Student: The target is bacterial dTTP/UTP pyrophosphatase: MKNIILASGSPRRHQLLNMIGLQHTVISPTVDEDSIKNSDPIQLAIQLAELKAKEVAHKNQFDLLIAADTIVVLDDKILGKPQTETDAFTMLSLLSGKSHSVITGVTFVNKKMELHSFYVESKVTFSELDNTEISSYIAGGSPMDKAGAYGIQDDLGSLFVKRIDGDYYNVVGLPINQLYNELKHFSPDITEGILRQNSPLNSKV

The starting minibinder is: MSREELKAELAKVQAEYEILETKWEKLIKEAHALDDSPEGKKKKAELNKEIEALDAKSEKLFDRIMELYAALQ

Backbone model:
């Protein structure tokens, strides 16, 4: 059995790897994400994923390590996690009726300590939101730990999204389609394990 | 199911799922804060068992949310 580490504290990333049958151990990185400054959101997402990967890889033994970082971008401005409910209201008001980018950087590390990074970008279009809808969503408490102040998998957030252009799972937290394709080249023995898990002899209902 | 029934079911499942996410994050944080003493290892094993039970519930709700979202598109 391969020892796979998910270097992320995200419950959604954990569930996405479970969904594709990739058994893993969760280790949350403790890096200072503010230690990296870059105005290019693609490079920032990659650099943050690499920072998380290196920190966890240094302290652990594994056959494969996966790290990720997700950034929300509106009109070339990176939207972080809201600091207050007022901040969350402001972010959701800015996103209302507009399209924004969700960019995830992903980094693999193998047991030889070789790194491979890639990114995926999805475009998300919000419906026009009124103040009551925004306030009700914030009162539920869900937005405070999420970039851009929303999550598609919980609360009313899924009802705000009018259209996704690109990988839906990327908006959830991890671009599992591209991740699988990249993994076929980086660690083919691990992707063979996924396929055997779904064979008729080993299928679950 | 009607569109109204699908929306109601989605909201219900999302609320349940959010509760499980919060528990999961707390348990993971607690497990990672424990030391390698015999007491720490014993407590970590207890937390991991609880996390495994939580994962089983969470996986079902996660899949259901994706099904309901797809049905509403």
């Amino acid at each position: 059995m391969k020892n796979i580490i998910l270097a992320s504290g995200s419950p959604r990333r954990h569930q996405l790897l479970n969904m594709i049958g990739l058994q893993h151990t969760v280790i949350s990185p403790t890096v200072d994400e503010d230690s990296i400054k870059n105005s290019d959101p693609i490079q920032l997402a990659i650099q943050l994923a690499e920072l998380k990967a290196k920190e966890v890889a240094h302290k652990n033994q594994f056959d494969l390590l996966i790290a990720a970082d997700t950034i929300v971008v509106l009109d070339d401005k990176i939207l972080g996690k809201p600091q207050t409910e007022t901040d969350a209201f402001t972010m959701l008001s800015l996103l209302s009726g507009k399209s924004h980018s969700v960019i995830t950087g992903v980094t693999f590390v193998n047991k030889k300590m070789e790194l491979h990074s890639f990114y995926v970008e999805s475009k998300v279009t919000f419906s026009e939101l009124d103040n009551t809808e925004i306030s009700s969503y914030i009162a539920g408490g869900s937005p405070m730990d999420k970039a851009g102040a929303y999550g598609i998998q919980d609360d009313l957030g899924s009802l705000f999204v009018k259209r996704i252009d690109g990988d839906y799972y990327n908006v959830v937290g991890l671009p599992i389609n591209q991740l699988y394709n990249e993994l076929k080249h980086f660690s083919p023995d691990i992707t063979e394990g996924i396929l055997r898990q779904n064979s008729p002899l080993n299928s679950k209902v | 199911m009607s569109r109204e029934e699908l929306k109601a079911e989605l909201a219900k499942v999302q609320a349940e799922y959010e509760i499980l996410e919060t528990k999961w994050e707390k348990l993971i944080k607690e497990a990672h804060a424990l030391d390698d003493s015999p007491e720490g290892k014993k407590k970590k094993a207890e937390l991991n068992k609880e996390i495994e039970a939580l994962d089983a519930k969470s996986e079902k709700l996660f899949d259901r949310i994706m099904e309901l979202y797809a049905a509403l598109q």

Tutor: All structures and outcomes here are computed predictions, untested by experiment.

Student: What does L10->R/E21->R/E25->Q/M66->F do to the binder?

Tutor: Binder L10 grazes target S158, E21 and E25 touch target P11, E21 pairs with target R12, and M66 meets target M19, Y168 and Y169. By the score, the mutant is far inferior to the start, our reference. It has no reliable pose; arginine facing target R12 may contribute through repulsion.

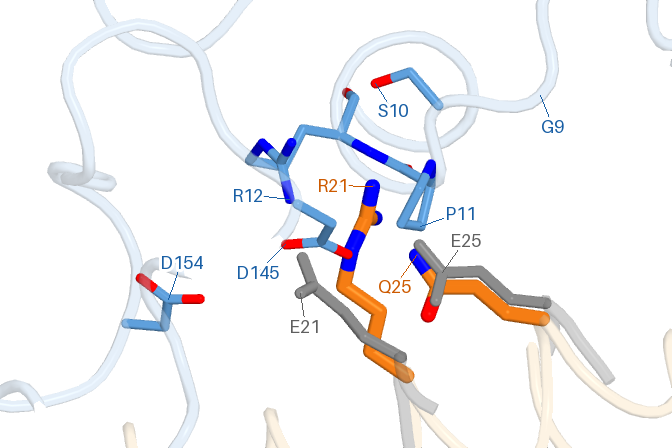
E21->R/E25->Q overlaid on the reference pose near target P11 and R12, with old side chains gray, new ones orange and target residues blue. Each close-up shows one of several predicted models, with close polar atoms joined by dashes; a bond that most other predictions lack is treated as absent in the text.

Student: And E18->N/D55->F/F62->A/I65->V?

Tutor: E18 and D55 hydrogen-bond to target S142 and H14, respectively. F62 nestles against target Q15, L16, Q153 and V172, while I65 brushes Q153. This mutant is also far inferior, and its placement is uncertain. Losing the ring and polar bonds could both matter.

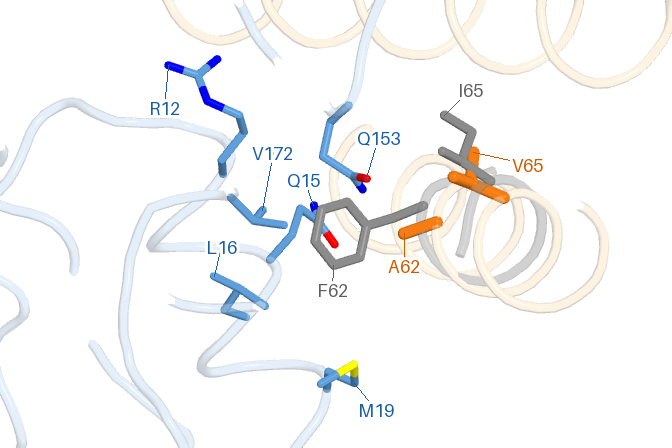
F62->A/I65->V overlaid near target L16, Q153 and V172.

Student: What about Y17->Q/E18->L/D55->E/F62->Y?

Tutor: Three of those contact residues change again, along with Y17, which skims target P11, R12 and Q15. The result is far inferior, without a dependable pose. Tyrosine's hydroxyl may suit the partly hydrophobic site poorly, but it is not tested alone.

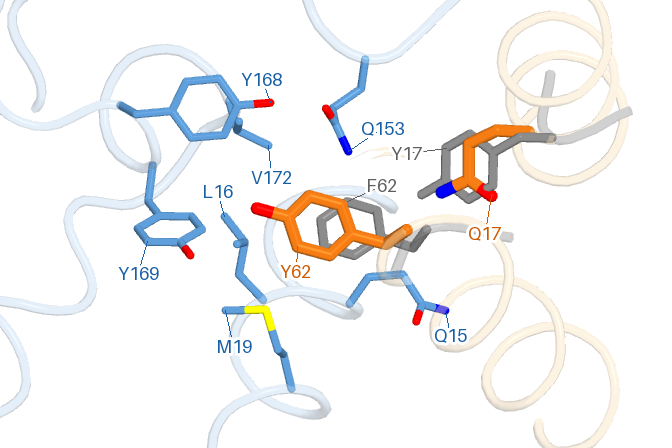
F62->Y/Y17->Q overlaid near target Q15, L16 and V172.

Student: How does Q14->T/F62->L/I65->Y/Y69->N fare?

Tutor: Besides F62 and I65, this replaces Y69, against target Y168, and Q14, which lies along target Q153 to D155 and bonds to S158. It scores as far inferior. With no clear binding arrangement, I cannot single out a cause.

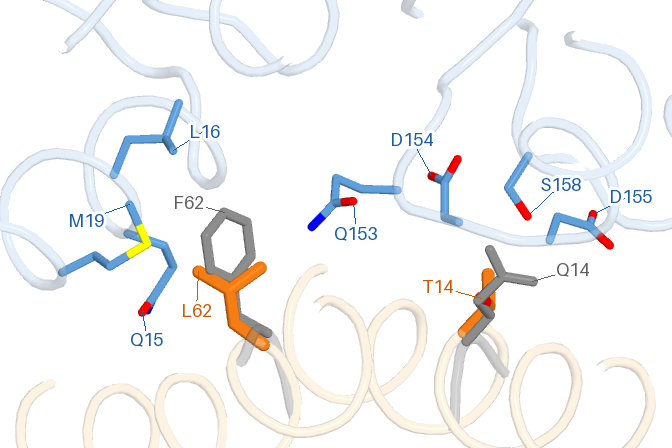
F62->L/Q14->T overlaid near target L16, Q153 and S158.

Student: And E18->Q/E21->Y/I28->V/E59->T?

Tutor: E18 and E21 engage target S142 and R12, I28 touches target V26, and E59 grazes target Q15 and N18. The mutant is far inferior and lacks a trustworthy pose, perhaps partly because tyrosine cannot preserve the salt bridge.

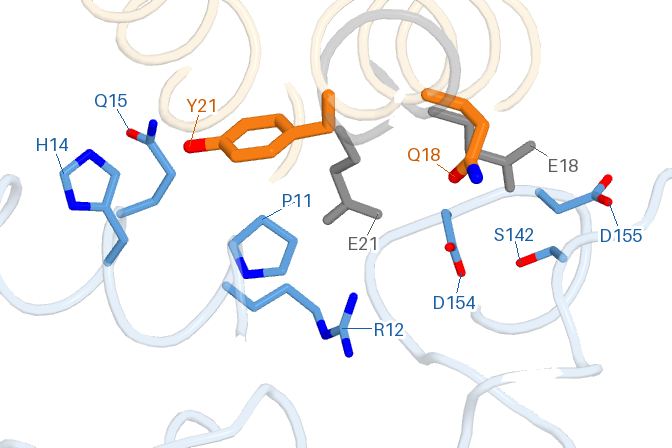
E18->Q/E21->Y overlaid near target R12 and S142.

Student: What happens with L10->H/E18->K/S58->Q/E59->Q?

Tutor: E18 bonds to target S142 but sits near the target's acidic D154 and D155. L10, S58 and E59 make only glancing contacts, S58 with target Q15. The score is about level, so the reference stays. K18 bonds to target G140's backbone, both glutamines bond to target Q15, and Q59 also bonds to target N18. Extra surface hydrogen bonds may merely replace bonds to water.

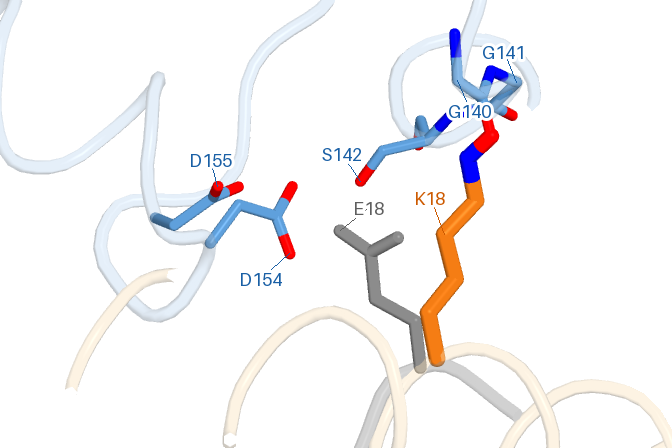
E18->K near target G140, S142 and D154.

Student: And S2->T/K7->R/H32->Q/Y69->M?

Tutor: S2 and K7 have no steady partners. H32 bonds to target V26's backbone and touches I27 and S28; Y69 rests on target Y168. This mutant is superior by the score and becomes the reference. R7 reaches target L159, Q32 bonds to target S28's backbone, and M69 adds target I152 and Q153, although F62 loses Q153. Flexible side chains may fit these edges better, but the credit belongs to the set.

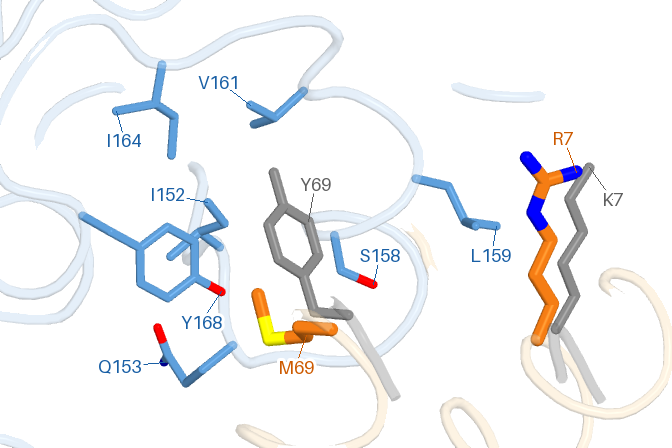
Y69->M/K7->R near target I152, L159 and Y168.

Student: What about Q32->M on its own?

Tutor: Q32 touches target I27 and S28 and makes that backbone bond. Methionine is inferior. It keeps the packing but loses the bond, and binder E18 loses its bond to target S142. This backbone probably prefers a polar partner.

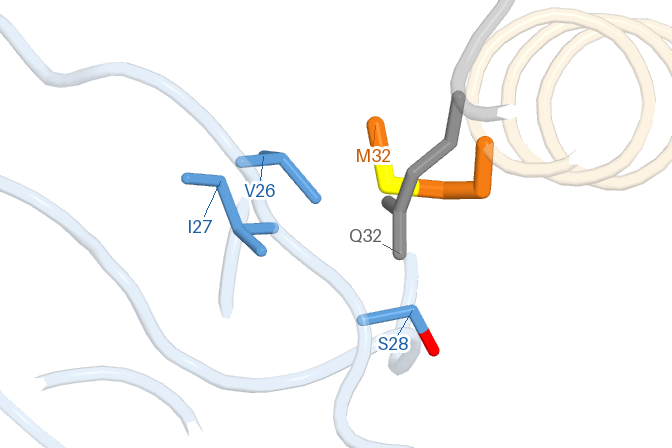
Q32->M beside target V26, I27 and S28.

Student: And I65->Q?

Tutor: I65 only brushes target Q153. The substitution proves inferior. Q65 hydrogen-bonds to Q153's backbone and side chain, but binder Q14 and E18 lose their bonds to target S158 and S142, which may outweigh the gain.

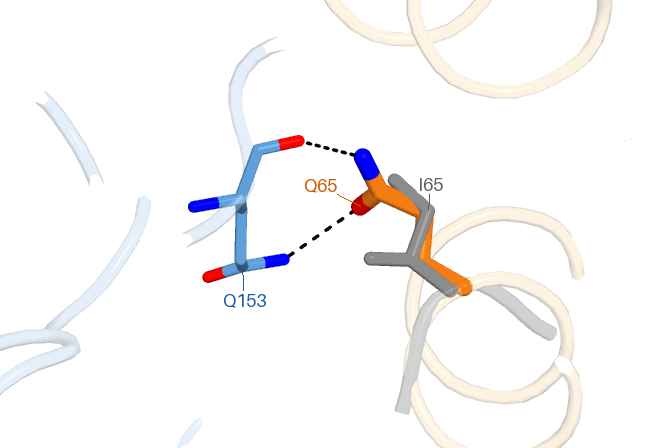
I65->Q beside target Q153.

Student: How about E21->D/E25->D/E59->H/F62->V?

Tutor: E21 and E25 flank target P11, E21 pairs with target R12, E59 skims target Q15 and N18, and F62 covers target Q15, L16 and V172. By the score this is far inferior. Its pose is unresolved, though shorter side chains might fill the interface poorly.

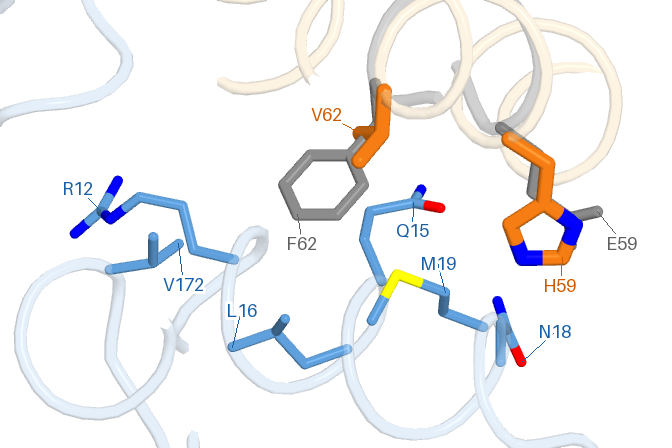
F62->V/E59->H overlaid near target L16, N18 and V172.

Student: And E21->D alone?

Tutor: That shortens the acid facing target P11 and R12 by one carbon. The mutant is far inferior. Both packing and salt bridge persist, so the contacts don't explain the drop; keeping the charge is evidently insufficient.

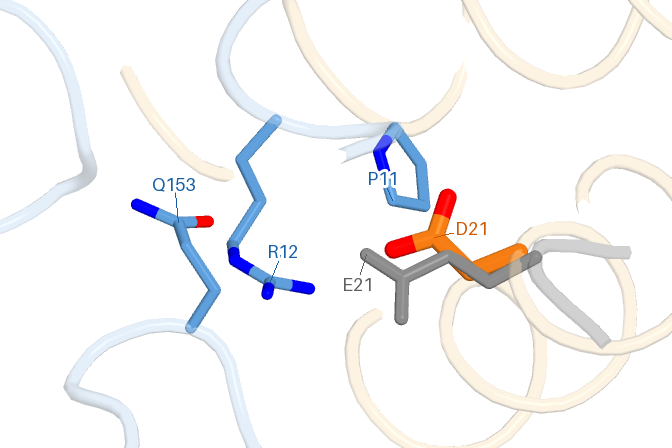
E21->D beside target P11 and R12.

Student: What of R7->N/E18->H/E21->F/W24->Q?

Tutor: R7, E18 and E21 engage target L159, S142 and R12, while W24 spans target G9, S10, P11, H14 and V26. This one is far inferior, with no convincing placement. Removing both the broad ring and the salt bridge plausibly contributes.

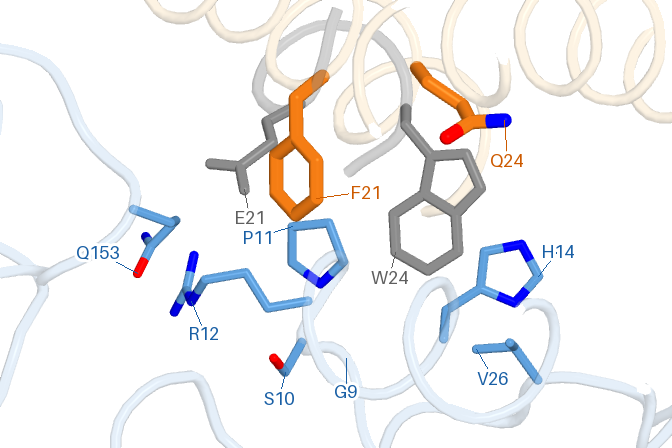
E21->F/W24->Q overlaid near target P11, R12 and H14.

Student: And R7->I/E18->H/W24->F/F62->Y?

Tutor: This changes the partners of target L159 and S142, plus the rings over target P11 and L16. Again the mutant is far inferior, its pose uncertain. Staying aromatic at binder positions 24 and 62 is not enough in this combination.

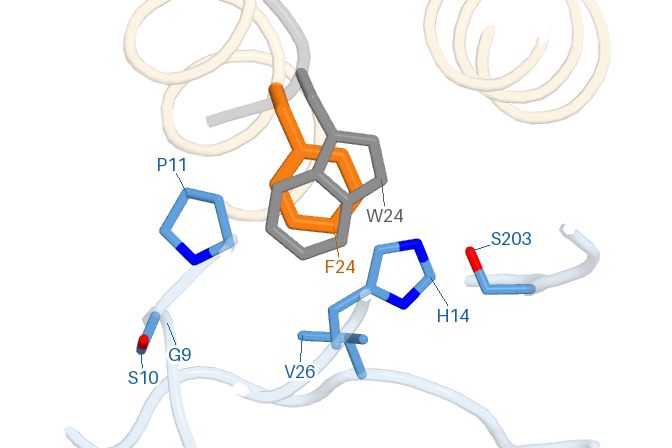
W24->F near target P11, H14 and V26.

Student: What does Q14->N do?

Tutor: Q14 bonds to the target backbone from Q153 to D155, and to target S158. Asparagine is superior and is carried forward. N14 bonds to target D154, binder A11 now touches target D155, and binder E18 and E25 no longer sit close to target D155 and D145, respectively. The shorter amide may let the helix settle with less repulsion.

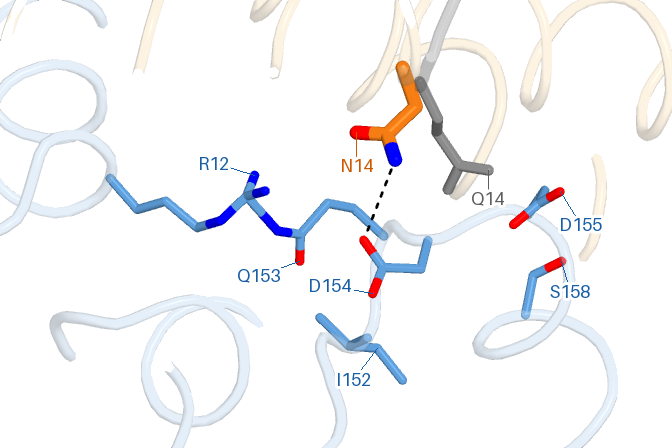
Q14->N near target D154, D155 and S158.

Student: And I65->H?

Tutor: In this reference, I65 rests against target Q153. Histidine is far inferior by the score. It keeps that contact and bonds to target Y168, but binder A11 and Y17 lose their packing on target D155 and Q15. As with glutamine, a new polar bond here may disturb the fit elsewhere.

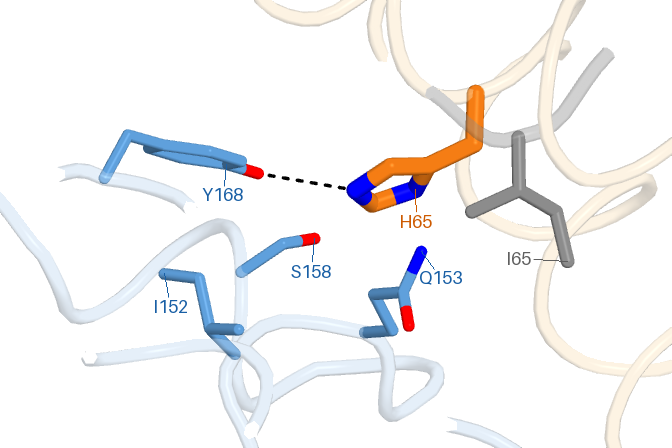
I65->H near target Q153 and Y168.

Student: How does E4->A/L34->V/K60->P/L61->K compare?

Tutor: None of the old residues steadily touches the target. The mutant is superior and becomes the reference. The new residues make no steady contact either, though binder W24 gains a bond to target H14. Any benefit is presumably indirect and largely unexplained, especially as proline usually disrupts helices.

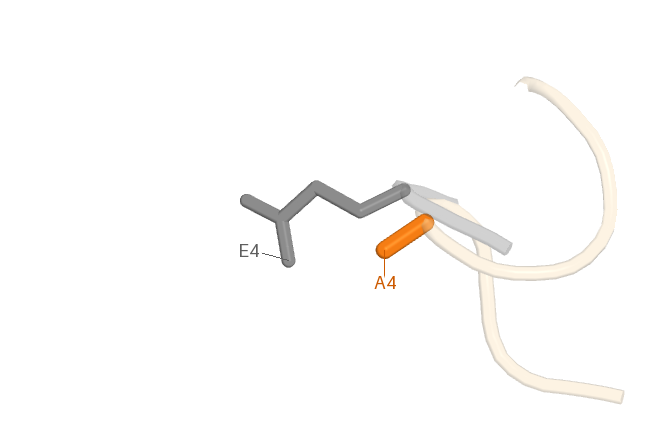
E4->A, with no target residue close enough to draw.

Student: And E52->A?

Tutor: E52 has no lasting target contact. The score is essentially unchanged, and the reference stays. Alanine finds no partner either, which probably explains the tie.

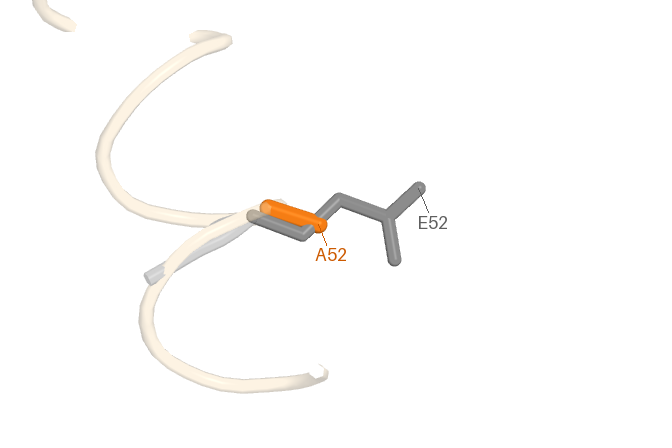
E52->A, with no target residue near enough to show.

Student: What about Q73->K?

Tutor: Q73, at the binder's end, leans on target Y168. The two designs score about equally, so glutamine remains. Lysine keeps the contact, suggesting that either long side chain serves.

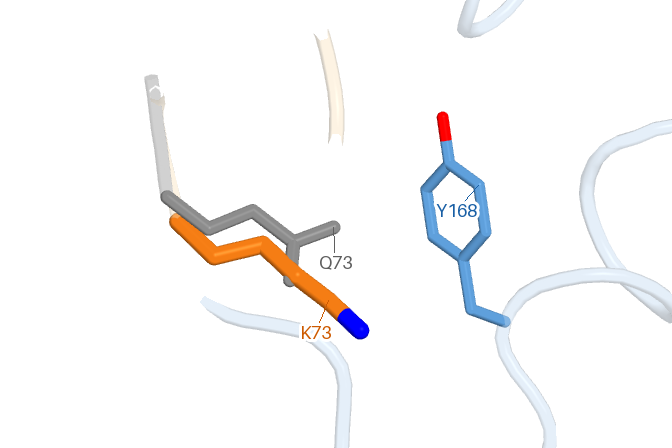
Q73->K beside target Y168.

Student: Which design is best overall?

Tutor: The one carrying S2->T/E4->A/K7->R/Q14->N/H32->Q/L34->V/K60->P/L61->K/Y69->M is far superior to the start by the score, with a confidently predicted interface. Its sequence is: MTRAELRAELAKVNAEYEILETKWEKLIKEAQAVDDSPEGKKKKAELNKEIEALDAKSEPKFDRIMELMAALQ

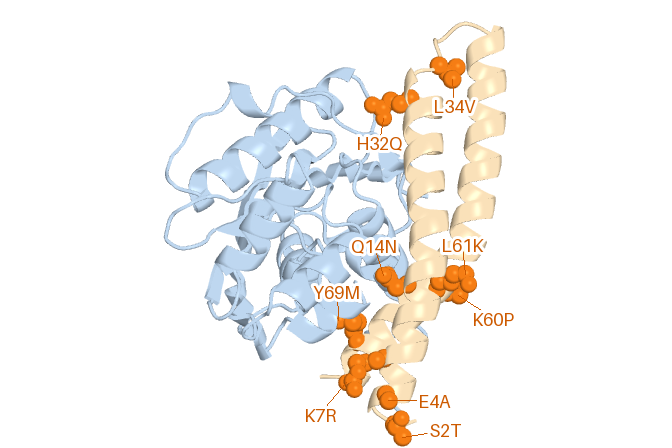
The whole final complex, with the target pale blue, the binder pale orange and side chains differing from the start as orange spheres.

Student: So what does this target want from a binder?

Tutor: The predictions favor two helices presenting broad, largely hydrophobic side chains: W24 over target P11, H14 and V26, I28 on target V26, F62 against target L16 and V172, M66 on target Y169, and M69 by target I152 and Y168. Every mutant altering W24 or F62 is far inferior, though neither changes alone.

Around these, they favor full-length glutamate at binder position 21 for target R12, asparagine at 14, and a hydrogen-bonding side chain at 32 for the target backbone. Binder E18, D55 and E59 add bonds to target S142, H14 and N18, while R7 reaches target L159. They disfavor shortening E21, methionine at 32, and glutamine or histidine in place of I65, where new hydrogen bonds come with lost contacts elsewhere.